# Mutational analysis of a minibinder against holo-[acyl-carrier-protein] synthase

The target is bacterial holo-[acyl-carrier-protein] synthase.

Target sequence: MVGIDIVDIARISGILERHGERFLGKVFTPREIDYARGRKKSMEQSLAGRFAAKEAFMKASGRRLAFTDIEVLSQAGRPFIMFRGNRYDEVSISHEKSYAVSVVIRKDVKKGDI

Starting binder: SKELIKEIKRLMKEIEKIMKKVEEGDDDPKKLIRRIFRLERKLLKLLKELSDSGENDEEVVELAREVLSLMRRVAEVRAKFGGEDAQ

Co-folded model of the target and the binder:
Amino acid sequence: MVGIDIVDIARISGILERHGERFLGKVFTPREIDYARGRKKSMEQSLAGRFAAKEAFMKASGRRLAFTDIEVLSQAGRPFIMFRGNRYDEVSISHEKSYAVSVVIRKDVKKGDI
Amino acid sequence: SKELIKEIKRLMKEIEKIMKKVEEGDDDPKKLIRRIFRLERKLLKLLKELSDSGENDEEVVELAREVLSLMRRVAEVRAKFGGEDAQ
Repeated sequence: MVGIDIVDIARISGILERHGERFLGKVFTPREIDYARGRKKSMEQSLAGRFAAKEAFMKASGRRLAFTDIEVLSQAGRPFIMFRGNRYDEVSISHEKSYAVSVVIRKDVKKGDI
Repeated sequence: SKELIKEIKRLMKEIEKIMKKVEEGDDDPKKLIRRIFRLERKLLKLLKELSDSGENDEEVVELAREVLSLMRRVAEVRAKFGGEDAQ
């Protein structure tokens, strides 16, 4: 199945202003938070991109999942997802100042399976 | 849905043309990269509409793989020429 999500970065910025650390720990794993903090002025774009990828993964899975069970990591500039001990490489993220977008493909999930 | 597929493919070709201009150094790469992102966002909105229609699931999956491959190439161009972060 295919999952697609588009995230307004201002939404992420607003939640961070109101909730700070509490928001980060509810949605992102420690590794994701450490990666995003290393991006400095691109931190919010990176967080929005990972949020979009998690939402896209849930859509490609055909059901809601816990955000922290879906870990969006990067290797050689390419995102991939770890979920329940499995690696998923069919993930792409793009972002700029205002929006982040993601597409996720799960070959192992078909519409008839949900 | 045939019209959505046709427009998605048109947007993909437009993105490829702009990437070529970035690599050739013809214009301001930051401006061209912003154009690419606007087209990517539009492309993904249309792909989402197509996917949500519930028709042609296998064709939609194959098209989504083509789009994903293109986004990866765009990320490489952005990293090389735009000074922007990779994906």

All structures and changes in binding described here are computational predictions, not measurements.

## Variant 1

The starting binder is the first reference, meaning the best design so far, and receives R41→Y + L47→K + S51→D + D85→K. Binder R41 lies against target I6, Y99 and V101, L47 touches target I4, S51 grazes target V2 and K111, and D85 forms a salt bridge with target R39.

Predicted binding is much weaker. Of its partners, position 41 keeps only target Y99, while positions 51 and 85 disengage. Reduced hydrophobic coverage and a new charge beside target I4 may both contribute.

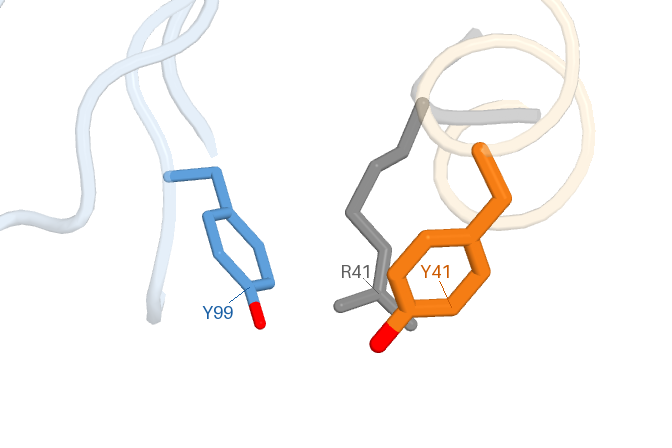
R41→Y near target Y99, with the old binder laid onto the new pose, the old side chain gray, the new one orange and target residues blue. Here and below, any dashes link polar atoms that lie close in one sampled model; the description keeps to bonds found in a majority of the models.

## Variant 2

The binder mutations are F37→W + L68→F + R72→H + R78→H. F37 covers target S94, H95, E96, Y99 and V101, and L68 covers target E90, V91, S92 and V103. Binder R72 and R78 hydrogen-bond to the backbone of target D89 and H95, respectively.

The set is expected to hurt greatly. Binder W37 retains only target E96, F68 loses target V103, and both hydrogen bonds disappear. The larger side chains probably fit the strand surface poorly.

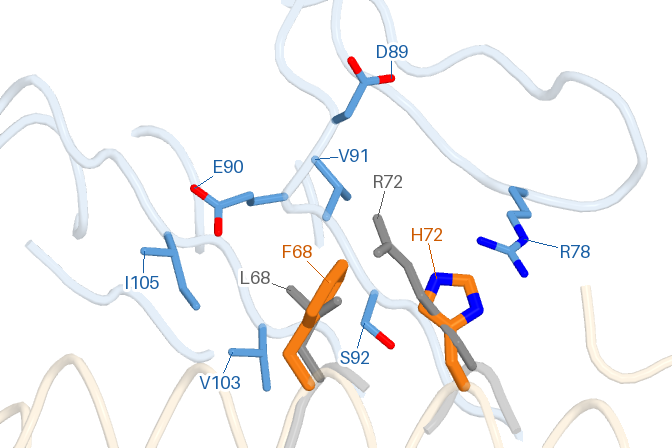
L68→F and R72→H with target R78, D89, E90, S92 and V103.

## Variant 3

K48→R changes a residue of binder helix 2 that touches target I4 and sits near the like-charged target K59.

This mutation is predicted to strengthen binding, and the variant becomes the reference. Arginine keeps the I4 contact but is no longer close to K59, and binder R65 is no longer close to target K107. Reduced repulsion is a possible reason, although arginine is itself positive.

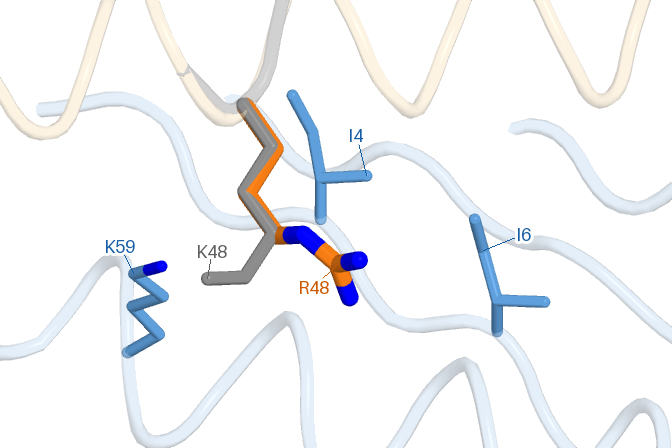
K48→R beside target I4, I6 and K59.

## Variant 4

The reference receives E40→K + R48→Y + A86→N + Q87→R. Binder E40 hydrogen-bonds to target S94, and R48 touches target I4. In the binder's tail, A86 meets target G77, while Q87 contacts target G77, P79, S92 and I93.

Predicted binding is far weaker. Binder K40 still bonds to target S94 and Y48 adds target I6, but the tail trades its contacts for a backbone bond to target R39. The binder repositions, and its F37 leaves target S94, H95 and E96, a loss that probably outweighs the gains.

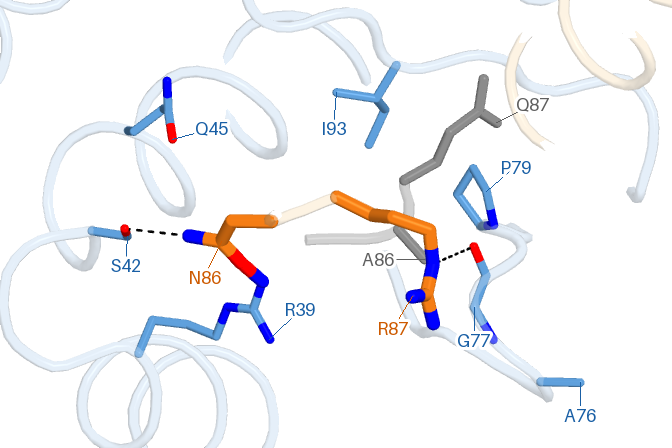
Q87→R and A86→N with target R39, G77, P79 and I93.

## Variant 5

Here the binder carries L47→I + L68→D + D85→R + Q87→V. The original side chains respectively contact target I4, lie across target V91, S92 and V103, pair with target R39, and hydrogen-bond to target S92 and I93.

The combination is predicted to weaken binding severely. No reliable binding arrangement emerges, so new contacts cannot be assigned. An aspartate at position 68, between hydrophobic residues and the acidic target E90, is one plausible liability.

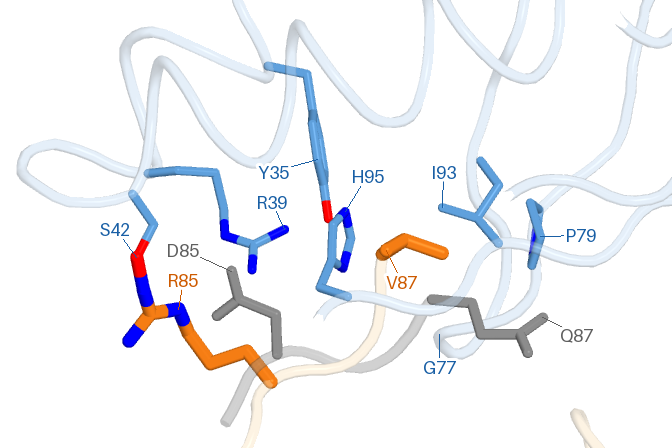
Q87→V and D85→R with target R39, G77, P79 and I93.

## Variant 6

L47→F acts alone, on a binder leucine that rests against target I4.

It is expected to hurt substantially. The ring meets target V2 and V103 instead, and binder F37 loses target S94, Y99 and V101. Extra bulk here seems to disturb the seating of helix 2, so a more hydrophobic side chain can cost contacts several turns away.

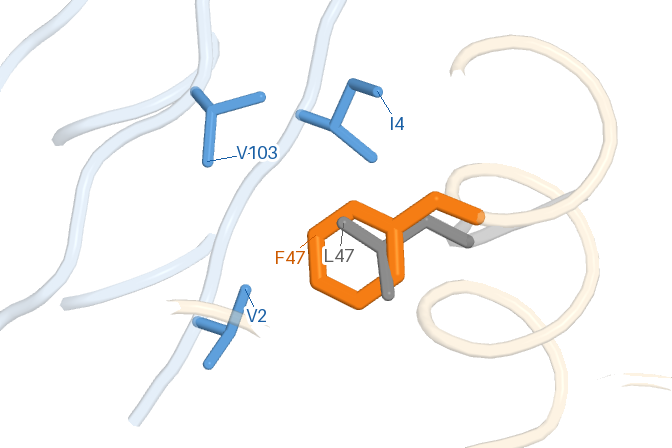
L47→F among target V2, I4 and V103.

## Variant 7

The binder mutations are F37→Y + R41→H + E76→D + R78→K. F37 and R41 share the patch around target Y99 and V101. Binder E76 pairs with target R78, while binder R78 hydrogen-bonds to target S94 and H95.

Predicted binding is weaker. The salt bridge survives, but binder Y37 and H41 only skim the target and K78 detaches. New hydrogen bonds from binder S51 and G54 apparently do not compensate.

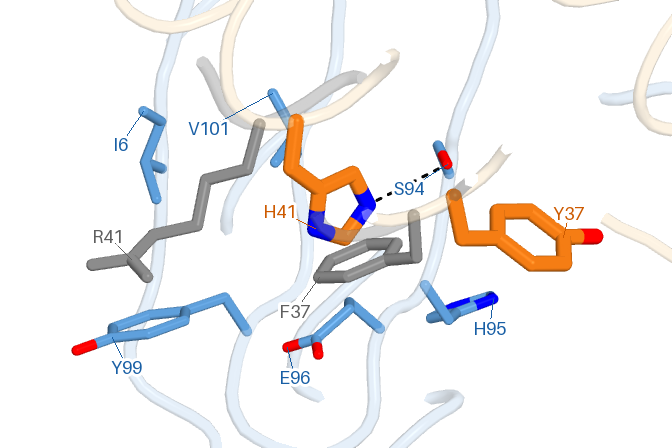
F37→Y and R41→H with target S94, H95, Y99 and V101.

## Variant 8

F37→P + L47→V + R48→Y + L68→A alters the binder's contacts with the target Y99 patch (F37), target I4 (L47 and R48) and the surface around target V103 (L68).

These mutations are predicted to weaken binding sharply, and the binder cannot be placed with confidence. Three hydrophobic side chains shrink at once, and proline may also distort helix 2.

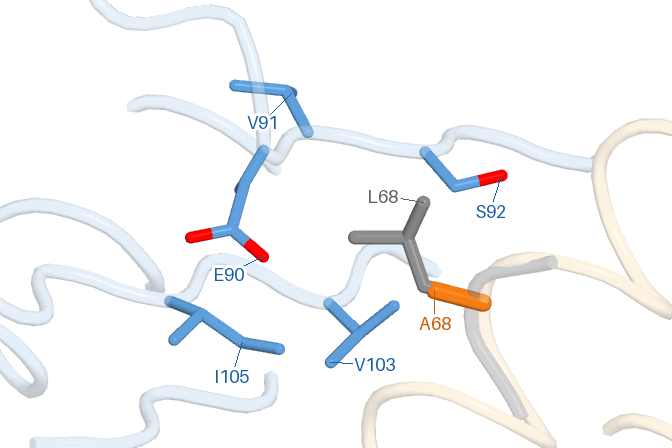
L68→A near target V91, S92 and V103, with the variant laid onto the earlier design's pose.

## Variant 9

D57→E lengthens a residue of binder helix 3 that forms a salt bridge with target K111.

Predicted binding is essentially unchanged, and the mutation is not kept. Glutamate only brushes target M1 and K111, which suggests that the original salt bridge contributes little.

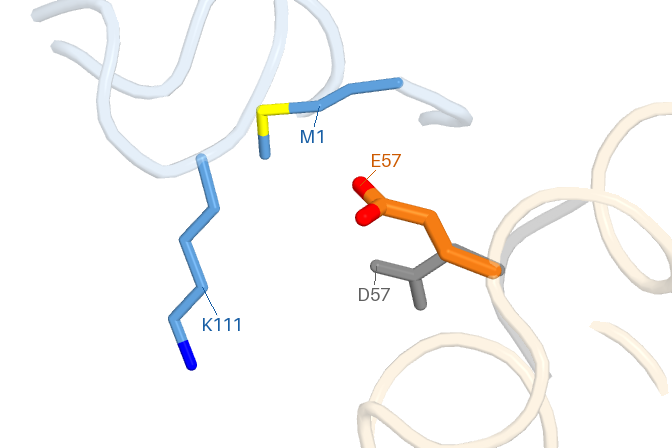
D57→E near target M1 and K111.

## Variant 10

A64→Y replaces a binder alanine that sits against target V2 and I105.

This single mutation is expected to hurt badly, leaving no dependable model of the complex. Helix 3 probably approaches the target so closely here that there is room for a methyl group but not a ring.

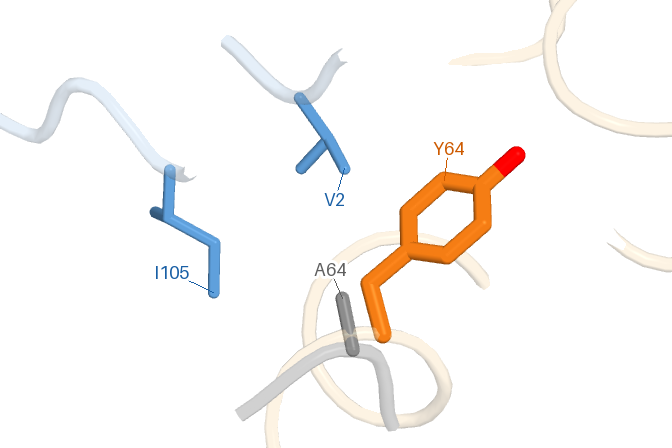
A64→Y with target V2 and I105.

## Variant 11

E76→D shortens the binder side chain that pairs with target R78.

The mutation is expected to make little difference and is not carried forward. Aspartate maintains the salt bridge, presumably because the flexible arginine can reach either acid in this arrangement.

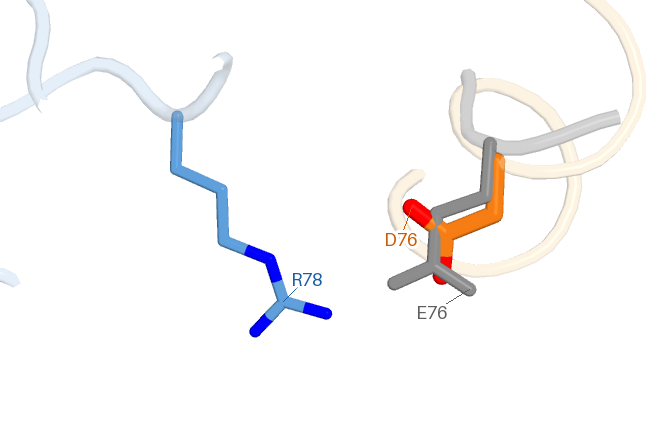
E76→D beside target R78.

## Variant 12

The reference receives K45→P + D52→N + R65→T + E76→D. Binder K45 touches target I6, and D52 has no consistent partner. Binder R65 pairs with target E90 and lies along target I105, while E76 pairs with target R78.

Predicted binding is much weaker. Both salt bridges vanish, the binder moves, and its F37 leaves target S94, H95 and E96. Since E76→D alone is neutral, a proline within helix 2 and the shortening at position 65 are likelier causes.

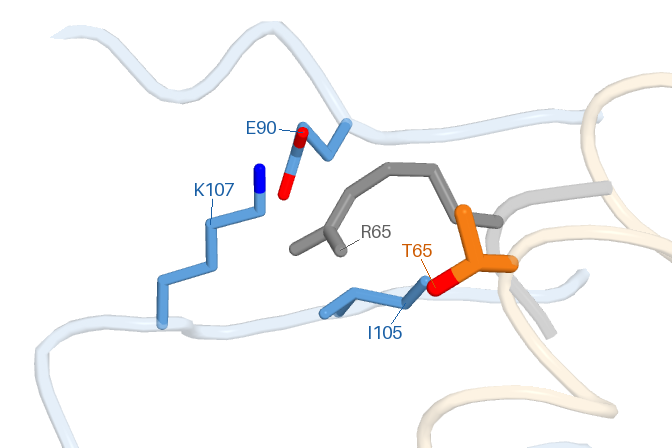
R65→T with target E90, I105 and K107.

## Variant 13

D85→L removes the charge from a binder tail residue that forms a salt bridge with target R39.

Predicted binding stays about level, so the reference stands. Leucine still lies against R39. The ion pair may be worth little in an exposed loop, where water competes for both charges.

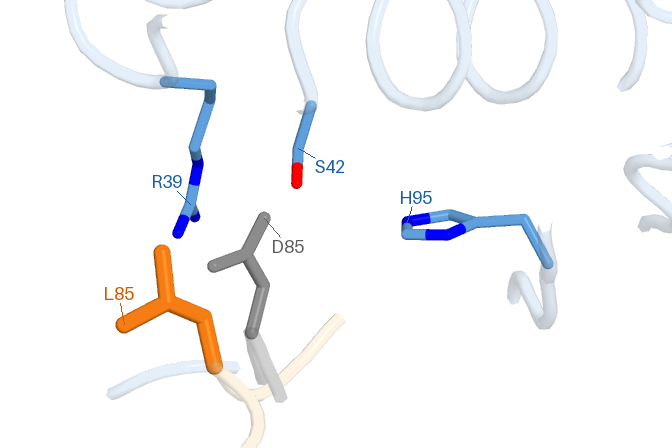
D85→L near target R39, S42 and H95.

## Variant 14

The binder carries F37→Y + L44→F + A64→R + D85→I. F37 covers the target Y99 patch, L44 touches target I4 and V101, A64 meets target V2 and I105, and D85 pairs with target R39.

The set is expected to hurt greatly, and no credible complex results. Arginine may overfill position 64, as tyrosine appears to, although its effect is not isolated.

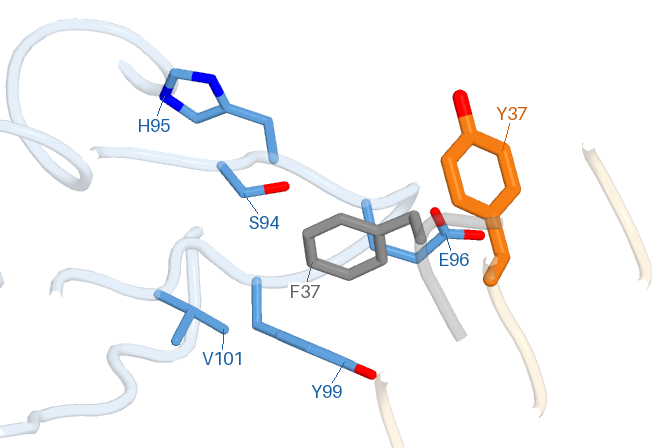
F37→Y with target S94, H95, E96, Y99 and V101.

## Variant 15

The mutations are G54→S + D57→E + R72→N + A86→N. Binder G54 grazes target K111, D57 pairs with that lysine, and A86 touches target G77. Binder R72 bonds to the backbone of target D89 but also lies against the positive target R78.

Together they are predicted to strengthen binding, making this variant the reference. Binder N72 hydrogen-bonds to target S92, E57 bonds to the backbone of target K111, and L68 adds target I105. Binder S54 and N86 make only faint contact. Replacing a repulsive charge with a hydrogen bond at position 72 is a plausible explanation, but no variant tests it alone.

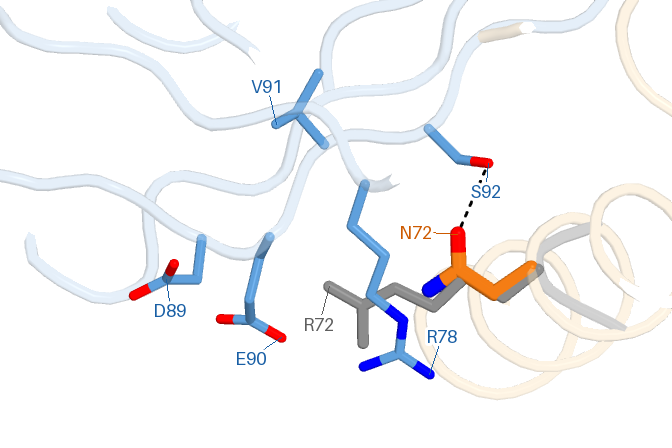
R72→N with target R78, D89 and S92.

## Variant 16

F37→W + R41→A + L44→W + R48→W remodels binder helix 2. F37 and R41 share target Y99 and V101, and L44 touches target I4, V101 and S102. Binder R48 contacts target I4 and, in this reference, sits near target K59.

Predicted binding is far weaker. Binder W48 spreads over target I4, D5 and I6, but W44 keeps only target V101, and positions 37 and 41 disengage. Added aromatic area at one end evidently cannot replace the fit at the other.

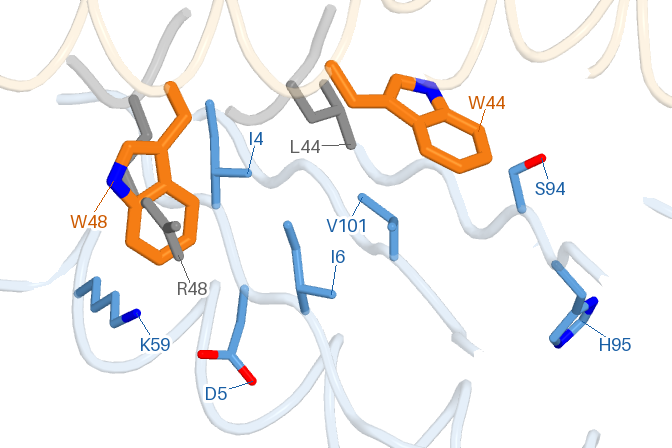
L44→W and R48→W with target I4, D5, I6 and V101.

## Variant 17

E58→D changes a residue of binder helix 3 that has no lasting contact with the target.

No appreciable change in binding is predicted, and the mutation is not retained. Aspartate gains a salt bridge with target K110, but this peripheral pair probably adds little.

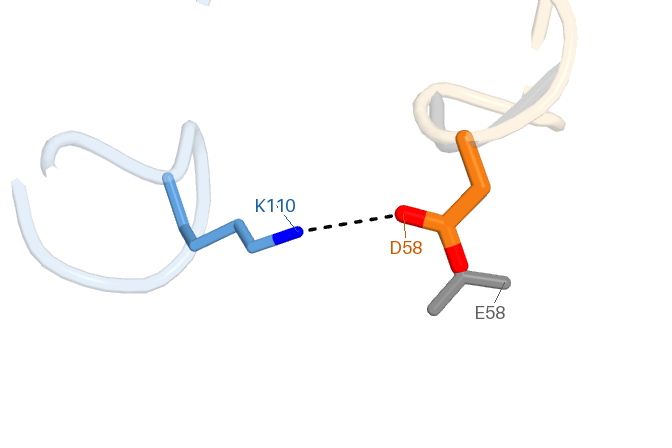
E58→D beside target K110.

## Variant 18

The binder mutations are E40→D + R41→Q + R65→H + M71→V. E40 hydrogen-bonds to target S94, R41 lies over target I6, Y99 and V101, R65 pairs with target E90, and M71 touches target S92.

The combination is predicted to weaken binding considerably. Binder Q41 hydrogen-bonds to target S94 as D40 withdraws, H65 hydrogen-bonds to target E90, and V71 keeps its contact. However, positions 37 and 41 both leave target Y99 and V101, and the polar contacts probably cannot offset that loss.

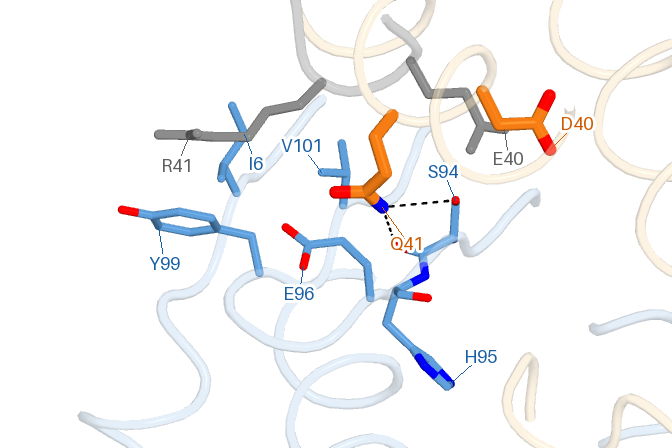
R41→Q and E40→D with target I6, S94, Y99 and V101.

## Final design and target preferences

The best design is variant 15, which carries K48→R + G54→S + D57→E + R72→N + A86→N. Its predicted binding is stronger than that of the starting binder, and its interface is modelled with confidence.

Final binder: SKELIKEIKRLMKEIEKIMKKVEEGDDDPKKLIRRIFRLERKLLKLLRELSDSSENEEEVVELAREVLSLMNRVAEVRAKFGGEDNQ

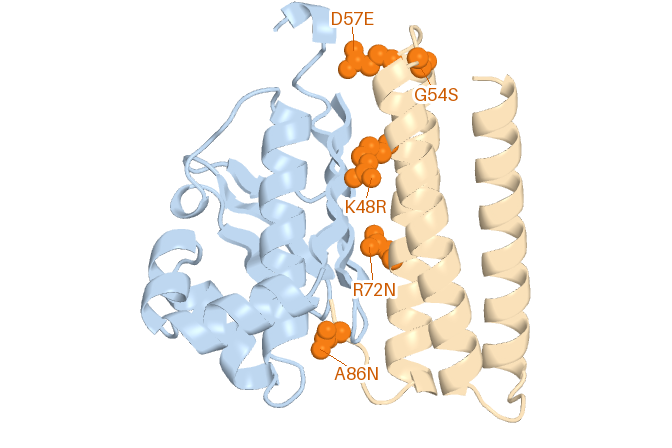
The final complex, with the target pale blue, the binder pale orange and side chains that differ from the start as orange spheres.

The predictions favor two helices fitted closely to the target's largely hydrophobic strands. On binder helix 2, they favor phenylalanine at 37 and a long arginine at 41 over target Y99 and V101, with leucines at 44 and 47 and arginine at 48 along target I4. On helix 3, they favor a small alanine at 64 against target V2 and I105, and leucine at 68 over target V103. Only the preferences at 47, 48 and 64 rest on single mutations.

Around this core, the favored design has hydrogen bonds from binder E40 to target S94 and from a neutral N72 to target S92, plus a salt bridge from binder R65 to target E90. Binder positions 57, 58, 76 and 85 tolerate the single substitutions tried. The predictions argue against bulky rings at 47 and 64 and, less directly, against helical prolines, charges replacing the core leucines, and any change that pulls binder F37 off its patch.